Nanobody mutations against a Pseudomonas winged helix-turn-helix protein

The surface this nanobody covers is a stretch of loops and neighboring helices on a winged helix-turn-helix domain-containing protein from Pseudomonas, where small nonpolar side chains lie among acidic ones. All structures and effects on binding described here come from computer prediction, not from experiments.

Target sequence: MSIPDFQSVMRPVLEAVRDGVAIPLGALRECIADVFQLTEDERKERLPSGHQTVINNRVGWSRTYLNKAGLLTIPNKGMVQITDRGRHALASGLARICCGLAQAVSRIC

Starting nanobody: EVQLVESGGGLVQAGESLRLSCAASGSIANSILMGWYRQPPGKQREGVAAIFRDGQAGYAESVKGRFAISKANAKNTVYLQMNSLRPEDTAVYYCKVNTRGNSYWGQGTQVTVSS

A model of the two together, with the target as the first chain:
Amino acid sequence: MSIPDFQSVMRPVLEAVRDGVAIPLGALRECIADVFQLTEDERKERLPSGHQTVINNRVGWSRTYLNKAGLLTIPNKGMVQITDRGRHALASGLARICCGLAQAVSRIC
Amino acid sequence: EVQLVESGGGLVQAGESLRLSCAASGSIANSILMGWYRQPPGKQREGVAAIFRDGQAGYAESVKGRFAISKANAKNTVYLQMNSLRPEDTAVYYCKVNTRGNSYWGQGTQVTVSS
């Protein structure tokens, strides 16, 4: 199993926070790694720069795009929380959430 | 495998407090996230509070400032302190523990807040 790209991570991130509780980014990262059943080697794999792991980088990008699209917020430093728009995106039943032109837009990829 | 048993529910008047406990029968040392959920009458289950292994806690907006989640790792127990209770807080409250690869739920405890 390869480490997922950030677009593949976007819907699982929303699903991880769907219940409305603000969740620490650290918990989100571990939950996503668990969802994709990453091995210990995959969880530890680092970017060429060495600054962070690949999976943490992908979760970070997913969070950034979801936040820009208004599907989640950052209520406090290091926390993530779903919005009503994020809940509607999940309810639409789309298999993937993809980036759009003017804003992140939920659609089938 | 982890078994979870909630306690501390009951009938109270609006403005009063309750403290829920969730006792785990197995080790929660490998837990990623522990939390409380509730199911109001006729509604879907919703998240209330969660606590990460490092002690960081998050809340649903409807309970922020009134409820406090905590844990005692030595006792394998998670707590929910519920202050300034409202009739809208009436629900069955469930404990949940997420470990790597698994999630576990308690049986639930009824909280009823009368006005």
């Amino acid at each position: 199993m390869s480490i997922p790209d950030f677009q593949s991570v976007m819907r699982p991130v929303l699903e991880a926070v769907r219940d409305g509780v603000a969740i620490p980014l650290g918990a989100l990262r571990e939950c996503i790694a668990d969802v994709f059943q990453l091995t210990e080697d995959e969880r530890k794999e680092r970017l060429p720069s060495g600054h962070q792991t690949v999976i943490n980088n992908r979760v970070g990008w997913s969070r950034t795009y979801l936040n820009k699209a208004g599907l989640l917020t950052i209520p406090n430093k290091g926390m993530v929380q779903i919005t009503d728009r994020g809940r509607h995106a999940l309810a639409s039943g789309l298999a993937r959430i993809c980036c759009g032109l003017a804003q992140a837009v939920s659609r089938i990829c | 495998e982890v078994q979870l048993v909630e306690s501390g529910g009951g009938l109270v008047q609006a403005g009063e407090s309750l403290r829920l406990s969730c006792a785990a029968s197995g080790s929660i040392a490998n837990s990623i996230l522990m939390g409380w959920y509730r199911q109001p009458p006729g509604k879907q289950r919703e998240g209330v509070a969660a606590i990460f292994r490092d002690g960081q806690a998050g809340y649903a907006e409807s309970v922020k400032g009134r409820f406090a989640i905590s844990k005692a790792n030595a006792k394998n127990t998670v707590y929910l302190q519920m202050n300034s209770l409202r009739p809208e807080d009436t629900a069955v409250y469930y404990c949940k523990v997420n470990t790597r690869g698994n999630s576990y739920w308690g049986q639930g405890t009824q909280v009823t807040v009368s006005s």

Numbering is sequential along each chain, without an antibody scheme. Mutations are always in the nanobody, and each mutant is compared with the reference, the best design so far.

Mutant 1. Asn98Arg changes a CDR3 residue that has no steady contact with the target. Computed binding goes up, and this mutant becomes the reference. Arg98 packs against target Cys31 and forms a salt bridge with Asp34, while nanobody Leu33 gains contact with target Ala27. The long, positive side chain probably reaches an acidic group that asparagine could not use.

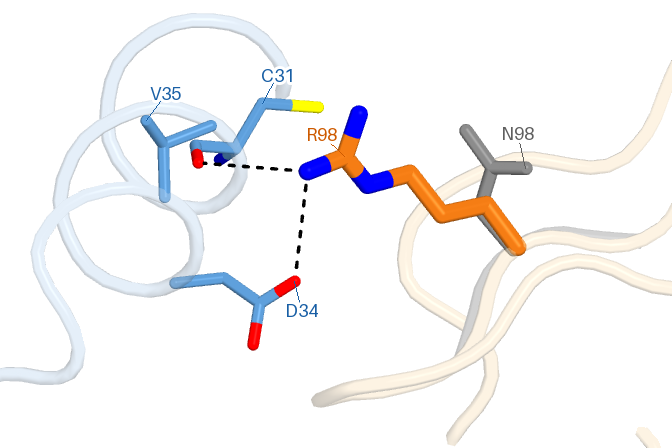
Asn98Arg near target Cys31, Asp34 and Val35, with the old side chain gray, the new one orange and target residues blue. In every panel, a dashed line is a polar contact in that particular model; some don't hold up in repeat predictions, and the text doesn't count them.

Mutant 2. Leu33Val, Arg53Ala and Gly101Gln alter all three CDRs. Leu33 rests on target Ile23 and Ala27, Arg53 pairs with Glu30, and the Gly101 backbone hydrogen-bonds to Asp34. The result is a large predicted loss. No reliable binding pose emerges, and the three effects cannot be separated.

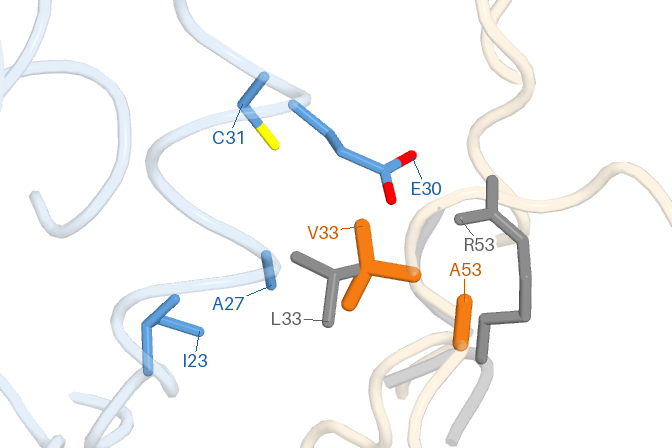
Leu33Val and Arg53Ala, overlaid on the reference pose near target Ile23, Ala27 and Glu30.

Mutant 3. Phe52Ile replaces a CDR2 ring lying across target Pro24, Gly26, Ala27 and Glu30. It ranks far worse. Isoleucine reaches only Pro24 and Ala27, and nanobody Leu33 loses its Ala27 contact. A flat aromatic ring seems to cover this patch better than a branched aliphatic chain.

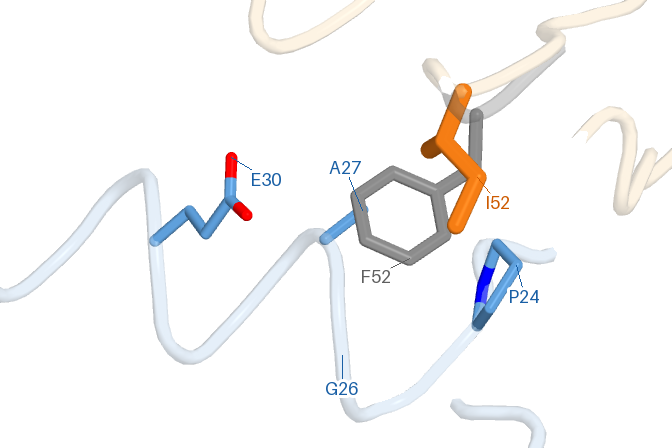
Phe52Ile beside target Pro24, Gly26, Ala27 and Glu30.

Mutant 4. Gly101Thr adds a side chain where the CDR3 backbone bonds to target Asp34. The calculation strongly disfavors it and finds no dependable pose. The loop may need glycine's small size or backbone freedom here.

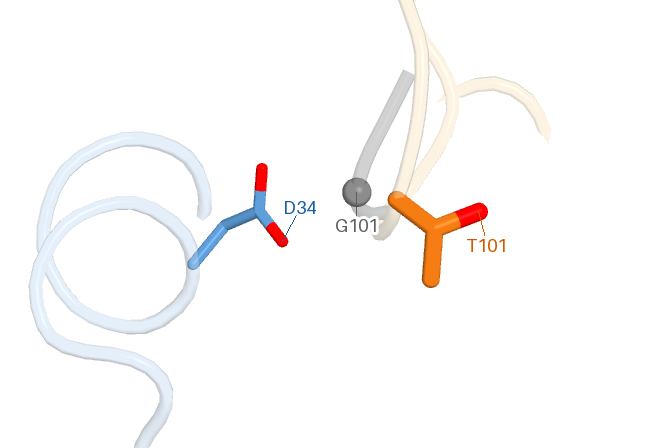
Gly101Thr, overlaid on the reference pose near target Asp34.

Mutant 5. Tyr59Phe, Arg98Val and Gly101His come together. The backbone of Tyr59, in CDR2, bonds to that of target Ala22, while Arg98 and Gly101 both engage Asp34. Computed binding drops sharply. The nanobody docks differently, with Phe59 grazing target Met1 and Gln37, Val98 against Glu30 and Cys31, and His101 without a steady partner. Losing the links to Asp34 may contribute.

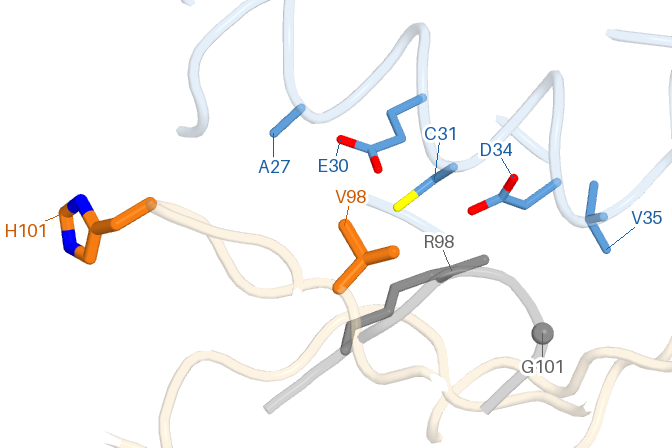
Arg98Val and Gly101His near target Glu30, Cys31 and Asp34.

Mutant 6. Ala50Lys and Gln56Phe in CDR2 accompany Arg98Leu. Ala50 only brushes target Val21 and Ile23, Gln56 packs against Pro24, and Arg98 holds Cys31 and Asp34. This mutant ranks much worse. In a changed pose, Lys50 meets target Val35, Phe56 meets Arg18, and Leu98 lies on Glu30 and Cys31. Leucine cannot form the salt bridge, though its share of the loss is unknown.

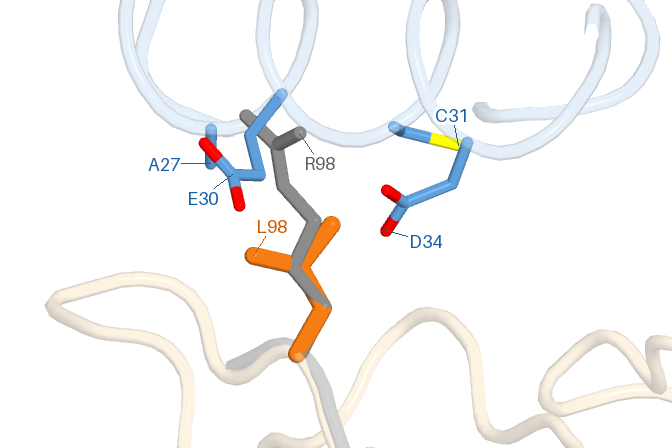
Arg98Leu near target Glu30, Cys31 and Asp34, with the reference overlaid on the mutant's pose.

Mutant 7. Arg100His changes a CDR3 residue that forms a salt bridge with target Glu40 and packs against Arg43 despite their like charges. A large loss is predicted. His100 instead packs on and hydrogen-bonds to Asp34, which loses its bonds to nanobody Arg98 and Gly101. Shorter and mostly uncharged, histidine appears to give up Glu40 and compete with its own neighbors.

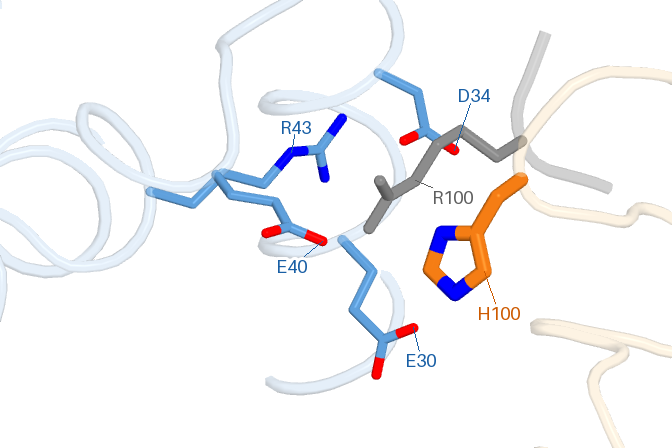
Arg100His among target Glu30, Asp34, Glu40 and Arg43.

Mutant 8. Gly58Asp puts a charge at a CDR2 position lightly touching target Val21, Ala22 and Met79. It is heavily disfavored by the calculation. No convincing pose remains, possibly because there is little room for a side chain against these nonpolar residues.

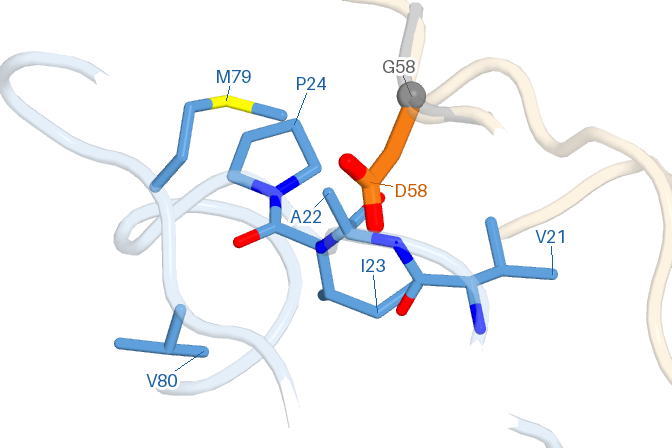
Gly58Asp, overlaid on the reference pose near target Val21, Ala22 and Met79.

Mutant 9. Gly58Phe, Arg98Leu and Arg100Lys change the glycine beside target Ala22 and the arginines paired with Asp34 and Glu40. Computed binding goes far down. The pose shifts, placing Phe58 on target Val35, Leu98 on Glu30 and Cys31, and Lys100 on Val21, Ile23 and Pro24. Crowding at position 58 and lost charge pairing are both plausible causes.

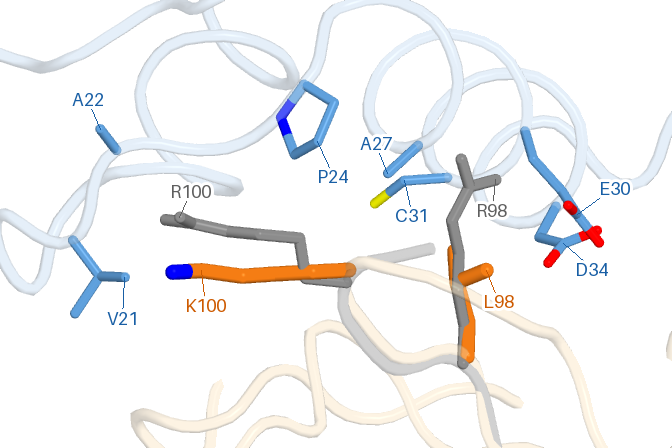
Arg100Lys and Arg98Leu near target Val21, Pro24, Glu30 and Cys31, with the reference overlaid on the mutant's pose.

Mutant 10. Ile32Gly removes a CDR1 side chain resting on target Glu30 and Asp34. With it come Gly58Ala, beside Ala22, and Arg100Tyr, at the Glu40 salt bridge. The combination ranks far worse. Its placement on the target is uncertain, and no single mutation can be blamed.

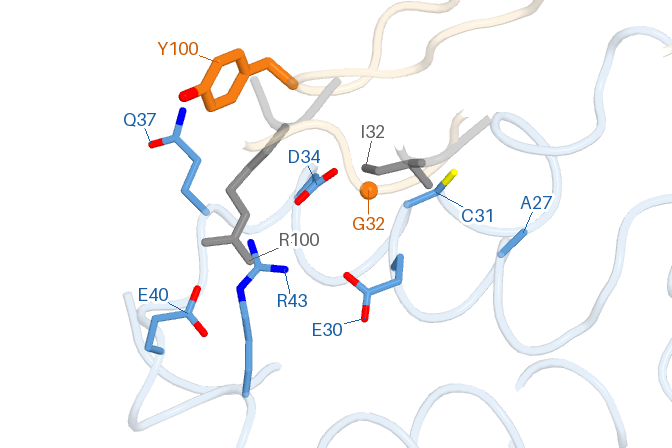
Ile32Gly and Arg100Tyr near target Glu30, Asp34, Glu40 and Arg43.

Mutant 11. Asp54Ser, Gln56Thr and Ala57Pro all fall in CDR2. Asp54 has no steady partner, Gln56 lies on target Pro24, and Ala57 grazes Met79. The predicted loss is large, with no trustworthy pose. The old contacts explain little, although proline could distort the backbone.

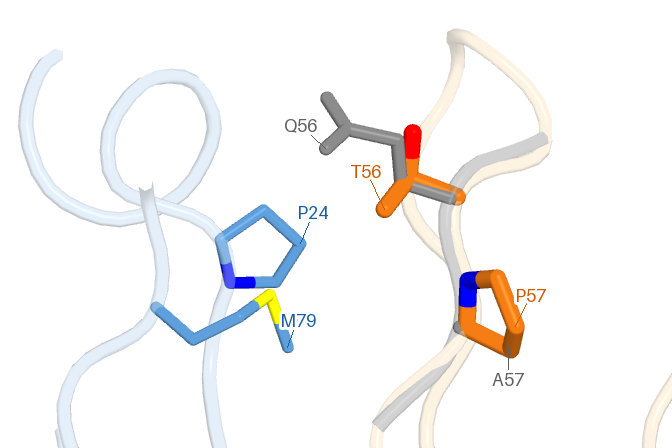
Gln56Thr and Ala57Pro, overlaid on the reference pose near target Pro24 and Met79.

Mutant 12. Tyr59Asn shrinks the residue whose backbone pairs with target Ala22. It ranks about the same, so the reference keeps tyrosine. Asn59 makes the same backbone hydrogen bond, suggesting that the main chain matters more here than the ring.

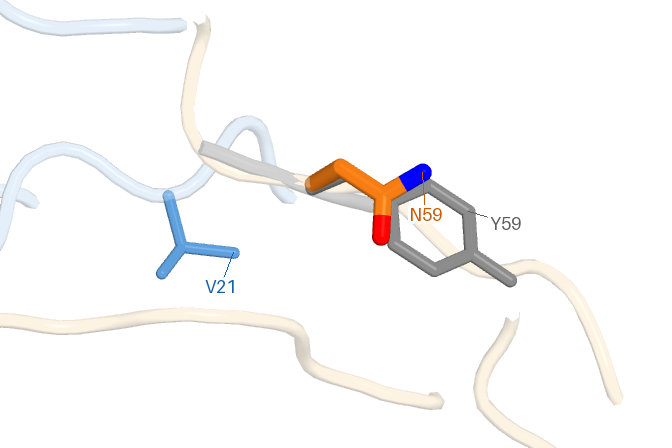
Tyr59Asn near target Val21.

Mutant 13. Phe52Tyr, Gln56Thr and Thr99Arg are combined. Phe52 covers target Pro24, Gly26, Ala27 and Glu30, Gln56 also lies on Pro24, and Thr99 in CDR3 just brushes Asp34. The outcome is a predicted gain, and all three carry into the new reference. Tyr52 hydrogen-bonds to the target's Ala22 backbone and packs on Ile23, Pro24 and Ala27, while Thr56 touches Pro24 and Met79. Arg99 still only brushes Asp34, and nanobody Leu33 loses Ala27. Keeping a ring while adding a hydrogen bond may help, but no mutation is tested alone.

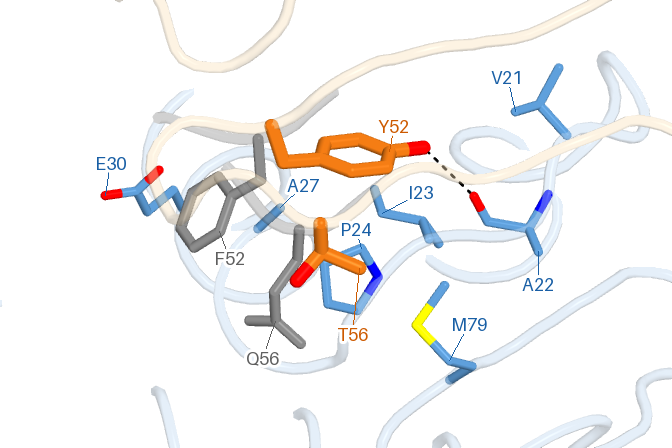
Phe52Tyr and Gln56Thr near target Ala22, Ile23, Pro24, Ala27 and Met79.

Mutant 14. Arg53Ala removes the CDR2 side chain that forms a salt bridge with target Glu30. Computed binding is essentially unchanged, and the reference stays. Ala53 has no steady contact, but nanobody Arg100 now pairs with Glu30, which may compensate.

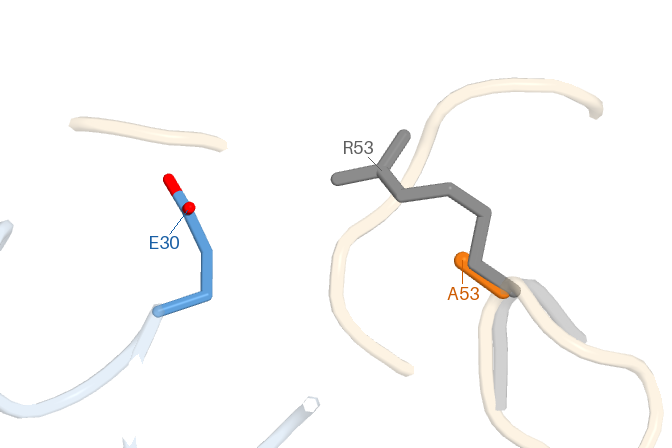
Arg53Ala beside target Glu30.

Mutant 15. Ala57Val enlarges a residue that grazes target Met79. The calculation has no real preference, so alanine is kept. Valine touches Met79 just as lightly, and its extra bulk apparently goes unused.

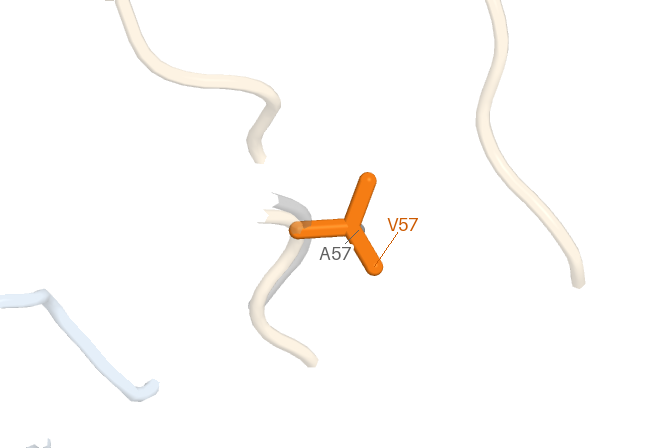
Ala57Val, with no target residue close enough to be drawn.

Mutant 16. Ala57Phe, Tyr59Glu and Gly101Arg are made together. Ala57 grazes target Met79, the Tyr59 backbone bonds to Ala22 and Gln81, and Gly101 bonds to Asp34. The mutant is strongly disfavored. Phe57 still only grazes Met79, Glu59 loses its hydrogen bonds, and Arg101 lies against target Gln37. Nanobody Arg98 also loses its Asp34 salt bridge, and Arg100 its packing on Arg43. Disruption of both CDR2 and CDR3 probably contributes.

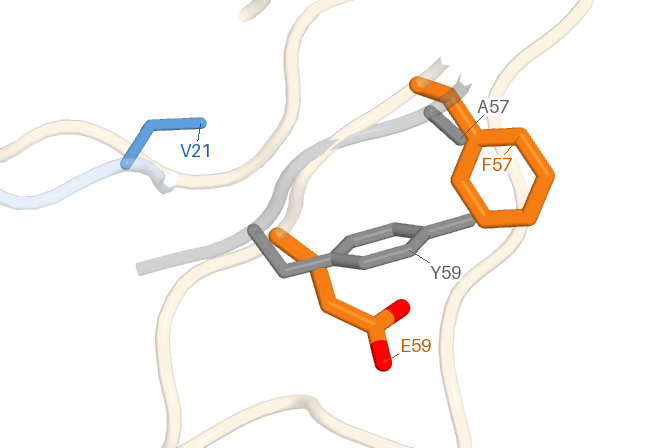
Tyr59Glu and Ala57Phe near target Val21.

The best design overall is mutant 13, carrying Phe52Tyr, Gln56Thr, Asn98Arg and Thr99Arg. It ranks far better than the start, and its interface is predicted with confidence.

Final nanobody: EVQLVESGGGLVQAGESLRLSCAASGSIANSILMGWYRQPPGKQREGVAAIYRDGTAGYAESVKGRFAISKANAKNTVYLQMNSLRPEDTAVYYCKVRRRGNSYWGQGTQVTVSS

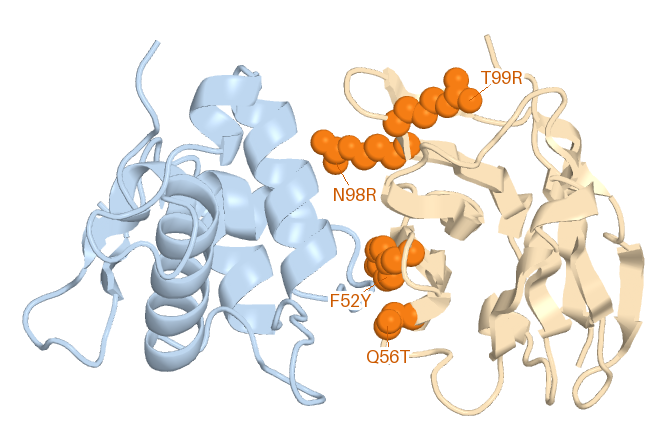
The final complex, with the target pale blue, the nanobody pale orange and side chains that differ from the start as orange spheres.

On the target's acidic helical surface, the predictions favor long, positive side chains: nanobody Arg98 for target Asp34 and Arg100 for Glu40. Nanobody Ile32 and Arg53 meet target Glu30, though Arg53 appears dispensable in the final design.

Over target Pro24 and Ala27, they favor an aromatic ring at nanobody position 52, with tyrosine and a neighboring Thr56 in the best combination. The target's loop also offers hydrogen bonds, from Ala22 to the backbone at nanobody position 59, where asparagine serves as well as tyrosine, and from Asp19 to framework Tyr37 and Gly47, which remain untested.

The calculation favors keeping nanobody Gly58 and Gly101, since every mutant replacing either ranks far worse, although only Gly58Asp and Gly101Thr are tested alone. The other changes it argues against are isoleucine at 52, histidine at 100 and combinations that strip the charge from position 98.